# Side-chain replacements in a minibinder against a Fido domain-containing protein

Our target was a bacterial Fido domain-containing protein, or possibly one domain of it.

Target sequence: MKIVTLRQILILHELEIKNRGGSSGIRDAGMLKSAVGRPFATFAGEDLYPDVYSKAAALVQSIVKNYPFVDGNKRTAFASAVIFLKLNGYLLEVSQRAVVGFMLRVTNINLSVDEISSWIRKHSKKLEARSW

Starting binder sequence: MTLKEYVEELGILDAREILALSDEEMDEFLSRVGEKLKEIAVAEGKVTEGATVTHKYYREELMATITVADENVIPVFLVFEEDGDLVVFVLP

Backbone model:
Amino acid sequence: MKIVTLRQILILHELEIKNRGGSSGIRDAGMLKSAVGRPFATFAGEDLYPDVYSKAAALVQSIVKNYPFVDGNKRTAFASAVIFLKLNGYLLEVSQRAVVGFMLRVTNINLSVDEISSWIRKHSKKLEARSW
Amino acid sequence: MTLKEYVEELGILDAREILALSDEEMDEFLSRVGEKLKEIAVAEGKVTEGATVTHKYYREELMATITVADENVIPVFLVFEEDGDLVVFVLP
């Protein structure tokens, strides 16, 4: 399973701030590292988030909850999930309005990883393997 | 050709061959991709001919960004995998 690195998430954040505004900067680097590691957490030797959708959901929830950036935490969280899924052969495709509405629910209703994972699964499709 | 189709065509390229480019050749490659993205985006009515095209290559991260922007913003990411995969996508 391909991962999204801390450095890649920083590039995403930089671009989100450049394109959509807000103050740049990392509020808490330790909280950022913790959020990036969450998808691969184990308990009793087993993955807490075993599939691609639950890993993407854990990443989204953790960035939103840990609030590691000064601004753009929601936008960066969602962008990170899009990239993670695409690297693993899945396309998360949804209107911008639906994204905004969903990310507000993640924040305001404190959606669980399971709820976020279900939403991501419903709006994702598996890409066909390249053939030569 | 649609923006989606062009992004899919880019993904056919061999990332290892692109990663072997000099810094100058990489800049030229990203510039050509950006201008093509703009051409398609104009034809689809997503941006105007006055839209700016910028790019940045992150050699250590094996990543590049290309942005086509006027009042609307079309951010495109390229991830160059060392196994030869080129992953290209547009953020919403």

Every structure and every change in binding that you will meet here was predicted, and none was measured.

## Round 1

We began with three binder replacements: glutamate 61 to tryptophan, glutamate 81 to aspartate and proline 92 to tyrosine. Glu61 lay against the target's Arg7 and Ile11, forming a salt bridge with the arginine, while Glu81 touched target Lys2 and Pro92 touched target Phe78.

If all three were introduced, the prediction went, binding would weaken greatly, so the start remained the running best. The binder could not be placed reliably on the target, and we could not single out a cause.

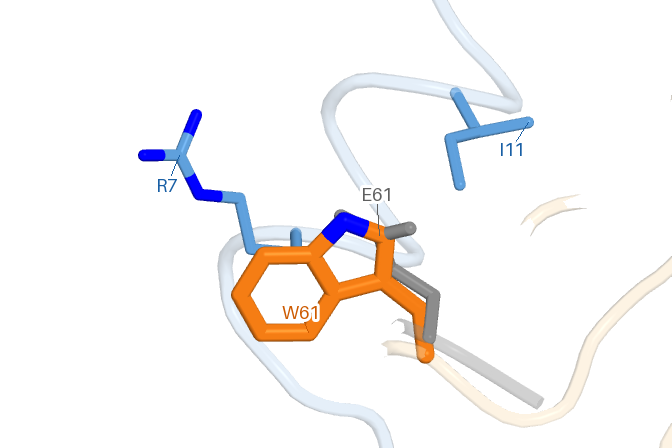
Glutamate 61 to tryptophan, with the old side chain in gray, the new one in orange, and target Arg7 and Ile11 in blue. The close-ups each come from a single predicted structure, whose polar contacts are dashed; the discussion ignores those that don't recur across predictions.

## Round 2

Next came lysine 4 to isoleucine, in the binder's first helix. The lysine paired with target Glu93 but also sat near the like charge of target Lys125.

When this was modeled, the complex was essentially unaffected. Ile4 made no lasting contact, so perhaps losing an attraction and a repulsion together evened out.

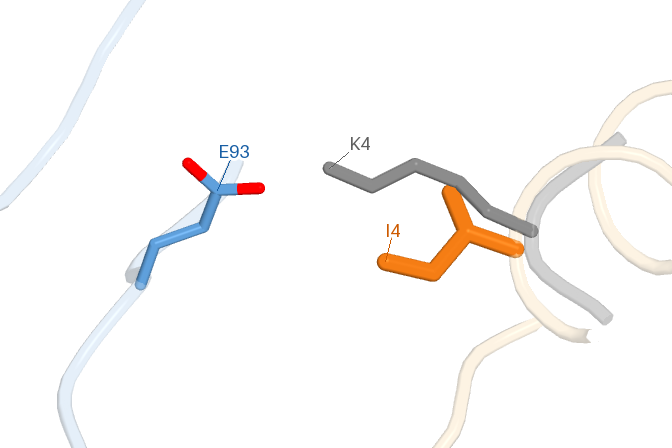
Lysine 4 to isoleucine, with target Glu93.

## Round 3

Near the binder's other end, we had leucine 91 to phenylalanine. This loop leucine rested on target Ala79 and Val82.

The replacement probably left the modeled binder holding on just as tightly. The ring kept both partners and reached target Ile83, and hydrogen bonds appeared elsewhere, yet these additions brought no clear benefit.

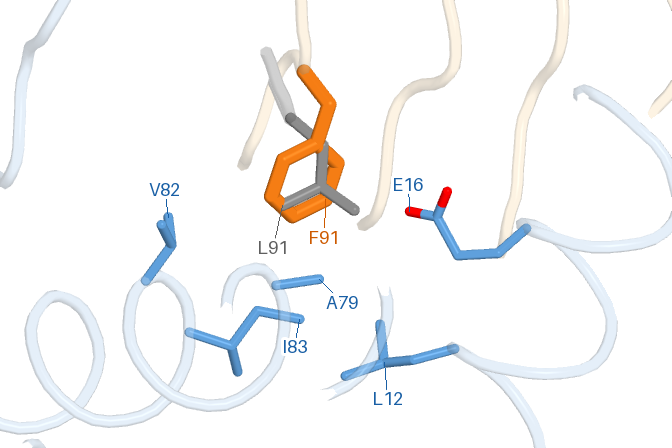
Leucine 91 to phenylalanine, with target Leu12, Glu16, Ala79, Val82 and Ile83.

## Round 4

On the binder's first strand came threonine 54 to glutamine. The threonine only grazed target Lys18.

The modeled complex suggested no real change in binding versus the running best. Gln54 formed a hydrogen bond to that lysine, but such a bond may gain little when it competes with water.

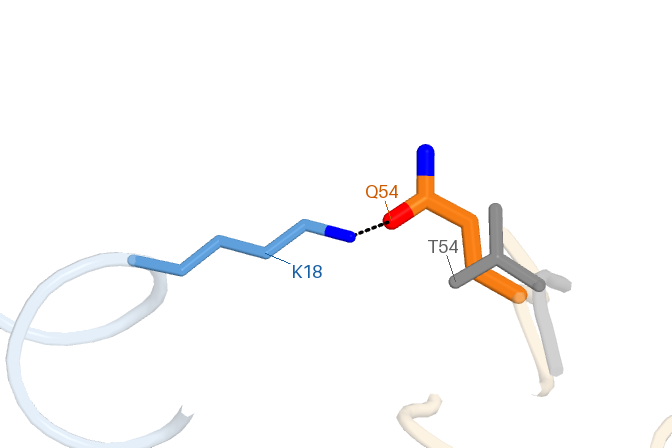
Threonine 54 to glutamine, with target Lys18.

## Round 5

Then we had glutamate 61 to valine. Recall that this loop glutamate touched target Ile11 and paired with target Arg7.

Per the model, valine probably impaired recognition of the target, and we stayed with the start. Val61 still touched Arg7, without the salt bridge or the Ile11 contact, and binder Gly11 lost its backbone hydrogen bond to target Arg130. Which loss mattered, if any, was unclear; a side chain that branches so near the backbone may simply have suited this loop poorly.

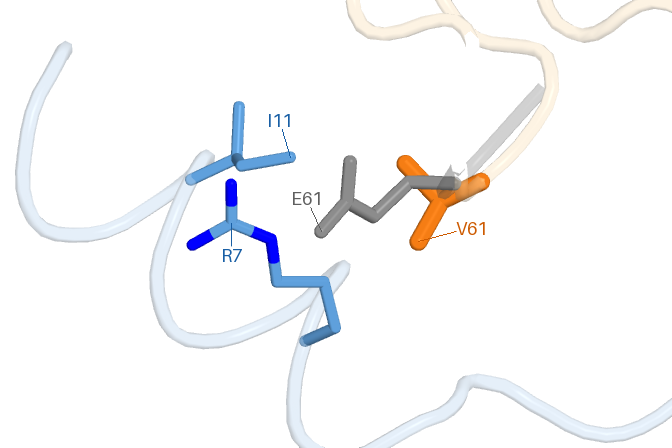
Glutamate 61 to valine, with target Arg7 and Ile11.

## Round 6

On the binder's fourth strand came phenylalanine 89 to threonine. The ring leaned on Ile83 and Lys86 of a target helix.

With threonine introduced, binding was predicted to improve greatly, and this became the running best. Thr89 kept both partners. Binder Phe77 now reached target Ile11 and Ile83, and binder Thr54 formed a hydrogen bond to target Lys18, although binder Leu91 left target Val82. Threonine is small and comfortable in strands, so it plausibly let the sheet settle better against the helices.

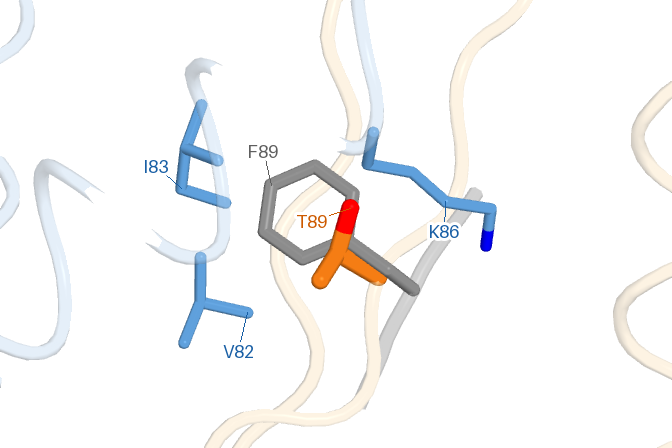
Phenylalanine 89 to threonine, with target Val82, Ile83 and Lys86.

## Round 7

With Thr89 in place, we came to glycine 11 to glutamate in the binder's first helix. The glycine now had no persistent target contact.

When this was modeled, the complex was about as stable as before. Glu11 made a salt bridge with target Lys86, apparently too little by itself, and the replacement was set aside.

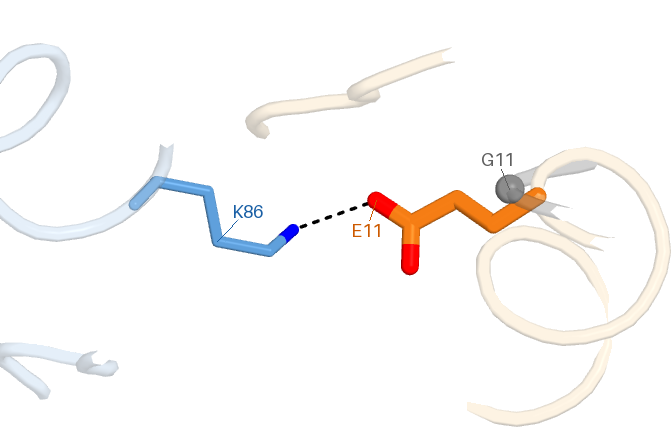
Glycine 11 to glutamate, with target Lys86.

## Round 8

Next door was isoleucine 12 to arginine, at another binder position with no regular partner on the target.

Predicted binding probably stayed just as tight. The arginine found no partner either, which would explain the indifference.

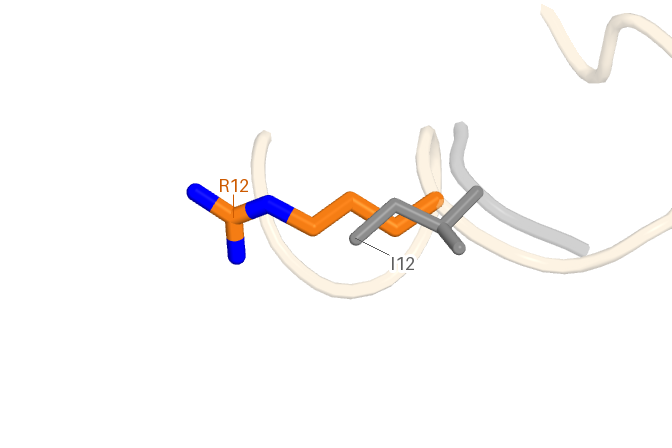
Isoleucine 12 to arginine, with no target residue near enough to be drawn.

## Round 9

On the binder's second strand, we had threonine 67 to leucine. The threonine just brushed target Leu15 and Asn19.

The modeled complex suggested looser binding than in the running best. Leu67 pressed on Asn19 and binder Glu60 paired with target Arg7, but binder Thr89 lost touch with target Lys86. Perhaps extra bulk against a polar residue tilted the sheet.

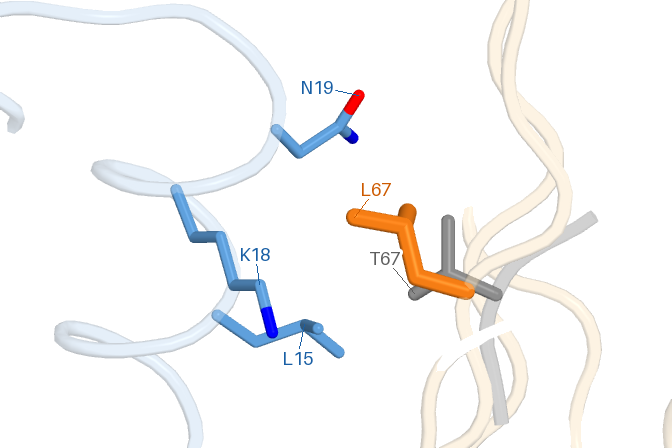
Threonine 67 to leucine, with target Leu15, Lys18 and Asn19.

## Round 10

Three binder replacements arrived together: glycine 11 to glutamate, isoleucine 12 to arginine and aspartate 85 to asparagine. Of the old residues, only Asp85, on the fourth strand, had a firm contact, a salt bridge with target Lys2.

Per the model, the trio probably enhanced recognition, and all three entered the running best. Glu11 paired with target Lys86 and made a backbone hydrogen bond to target Arg130, which Arg12 skimmed. Asn85 hardly reached Lys2, whose pairing moved from binder Asp83 and Asp85 to binder Glu81, and binder Leu91 regained target Val82.

The first two replacements had each been neutral alone, and the third was never isolated. The gain could therefore have come from Asn85 or from the combination.

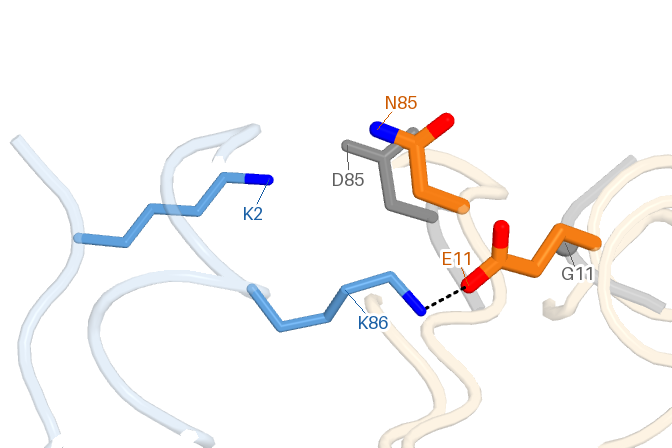
Glycine 11 to glutamate and aspartate 85 to asparagine, with target Lys2 and Lys86.

## Round 11

Back on the binder's second strand came threonine 65 to tyrosine. The threonine sat against target Leu15.

If tyrosine went in, binding was expected to stay about the same. The ring covered target Ile11 as well as Leu15, and binder Phe77 also reached Leu15. There seemed to be room for bulk here, but little need for it.

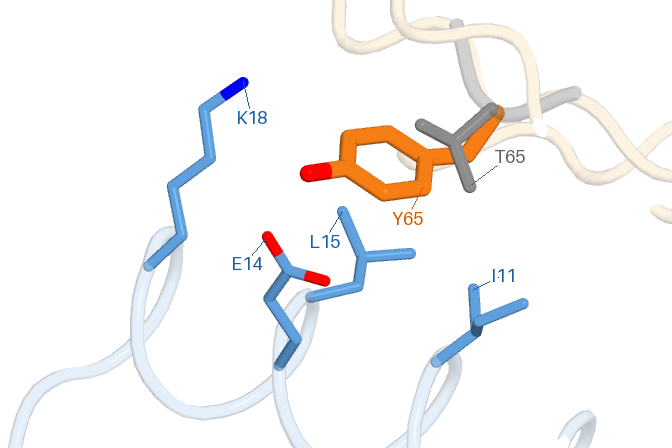
Threonine 65 to tyrosine, with target Ile11, Glu14, Leu15 and Lys18.

## Round 12

Valine 87 to threonine exchanged a methyl for a hydroxyl on the binder's fourth strand, where the valine touched target Lys86 and Leu87.

When this was modeled, the complex was largely unaffected. Thr87 kept both contacts and added a hydrogen bond to target Arg130, while binder Leu91 slipped off target Val82. It may have been an even trade.

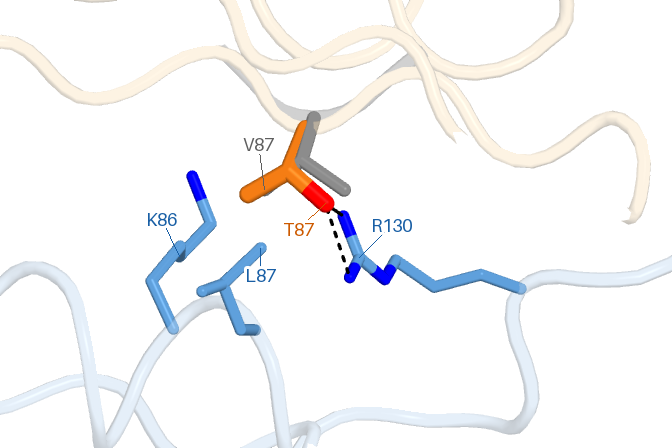
Valine 87 to threonine, with target Lys86, Leu87 and Arg130.

## Round 13

Then came a charge reversal, arginine 12 to aspartate. This binder arginine made only glancing contact with target Arg130.

In the prediction, the binder probably held on just as tightly. Asp12 was equally marginal, and binder Phe77 replaced binder Pro75 against target Leu15. Charge at position 12 seemed to matter little, and arginine stayed.

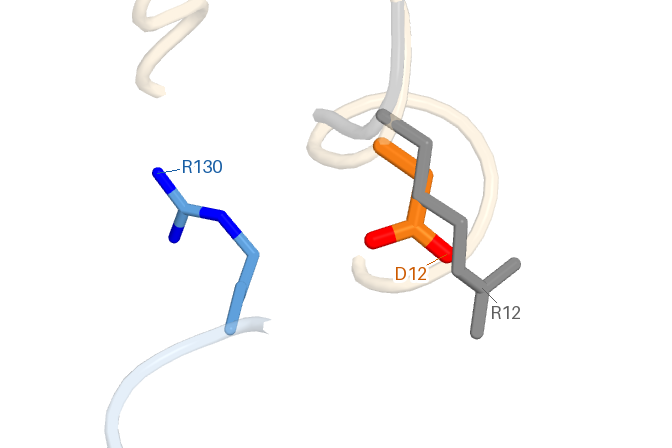
Arginine 12 to aspartate, with target Arg130.

## Round 14

Glutamate 61 to glutamine removed a charge from the binder loop that touched target Ile11 and paired with target Arg7.

The modeled complex suggested binding on a par with the running best. Gln61 lay against both residues without the salt bridge, so that bridge appeared dispensable.

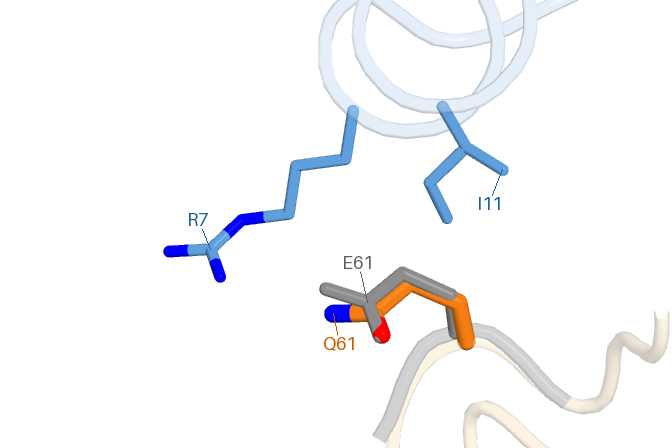
Glutamate 61 to glutamine, with target Arg7 and Ile11.

## Round 15

Across the binder's second and third strands, we had threonine 65 to phenylalanine, valine 73 to histidine and proline 75 to methionine. Thr65 and Pro75 both touched target Leu15, and Val73 touched target Asn19.

Per the model, the set probably impaired recognition severely. Phe65 met target Ile11, Leu12 and Leu15, but His73 and Met75 found no stable hold. The binder shifted, bringing its Ile74, Val76 and Leu78 onto the target, while its Thr54 lost target Lys18 and its Phe77 lost target Ile11 and Leu12. Together, the larger side chains may have spoiled the sheet's fit, though none could be blamed individually.

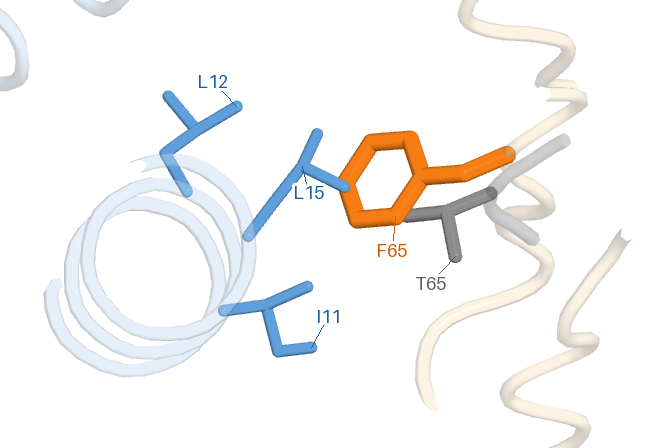
Threonine 65 to phenylalanine, with target Ile11, Leu12 and Leu15.

## Round 16

Glutamate 61 to alanine cut the binder side chain facing target Arg7 and Ile11 down to a methyl.

With alanine introduced, binding was predicted to stay about the same. Ala61 touched only Arg7. Notice that valine had given up the same contacts and fared worse, which pointed to valine's shape, or to the earlier design it was placed in.

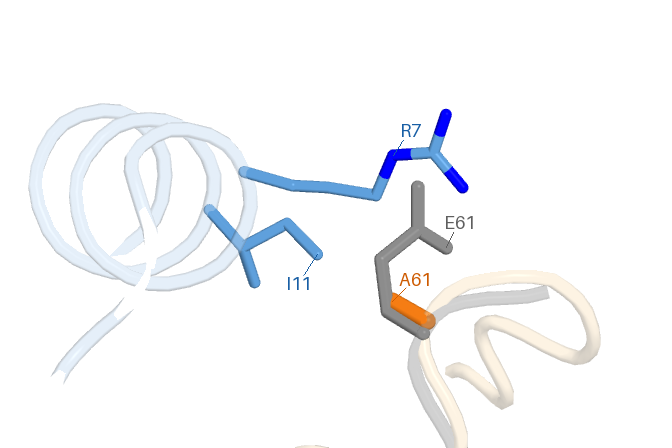
Glutamate 61 to alanine, with target Arg7 and Ile11.

## Round 17

On the binder's third strand came phenylalanine 77 to methionine. The ring spanned two target helices, touching Ile11 and Leu12 on one and Ile83 on the other.

When this was modeled, the stability of the complex hardly moved. Met77 kept Leu12 and Ile83, suggesting that neither the ring nor its contact with Ile11 was essential.

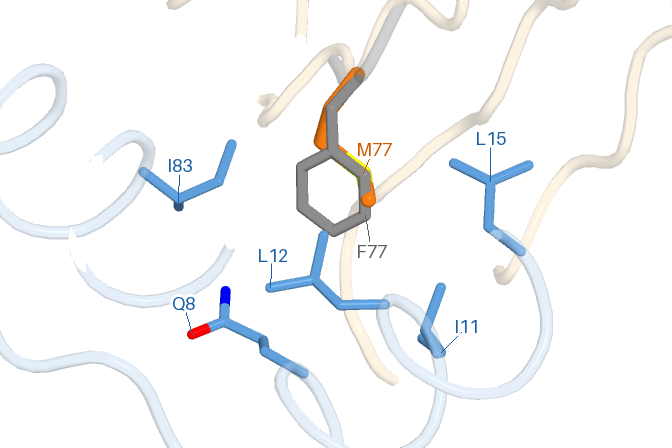
Phenylalanine 77 to methionine, with target Gln8, Ile11, Leu12, Leu15 and Ile83.

## Round 18

At the same position, we had phenylalanine 77 to valine, again removing the ring from target Ile11, Leu12 and Ile83.

This probably left the modeled binder holding the target more tightly, and it became the running best. Val77 kept Leu12 and Ile83, while binder Met63 gained target Leu12 and binder Glu61 gained a backbone hydrogen bond to target Gln8. Methionine had kept the same partners without benefit, so valine's compactness and preference for strands may have let its neighbors draw closer.

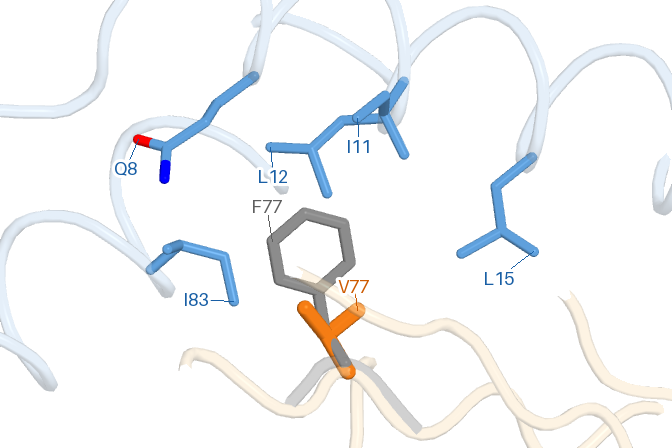
Phenylalanine 77 to valine, with target Gln8, Ile11, Leu12, Leu15 and Ile83.

## The overall best, and what this target favored

The design from round 18 was the overall best, with far better predicted binding than the start. It carried Glu11, Arg12, Val77, Asn85 and Thr89.

Final binder sequence: MTLKEYVEELERLDAREILALSDEEMDEFLSRVGEKLKEIAVAEGKVTEGATVTHKYYREELMATITVADENVIPVVLVFEEDGNLVVTVLP

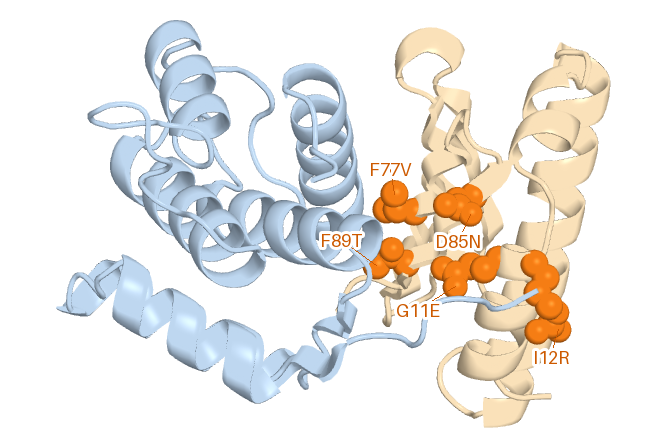
The whole final complex, with the target in pale blue, the binder in pale orange and the side chains that differ from the start as orange spheres.

So what did this target want? The predictions favored a sheet laid against its hydrophobic helix residues Ile11, Leu12, Leu15, Ile83 and Leu87. The binder covered these with Tyr58, Met63, Thr65, Pro75, Val77, Val79, Val87 and Thr89, and its Leu91 and Pro92 extended the patch toward target Phe78. The clearest preference was for compact, branched side chains over rings: valine at 77 and threonine at 89.

Around that patch, the favored design matched charges, with binder Glu11, Lys56, Glu60 and Glu81 facing target Lys86, Glu14, Arg7 and Lys2, respectively. Binder positions 4 and 12 tolerated the replacements tried, and position 61 accepted glutamate, glutamine or alanine.

The predictions argued against leucine at 67, against valine at 61 in the starting design, and against the combined replacements at 61, 81 and 92 or at 65, 73 and 75. One extra hydrogen bond or salt bridge did little, and the fit of the whole sheet appeared to count for more.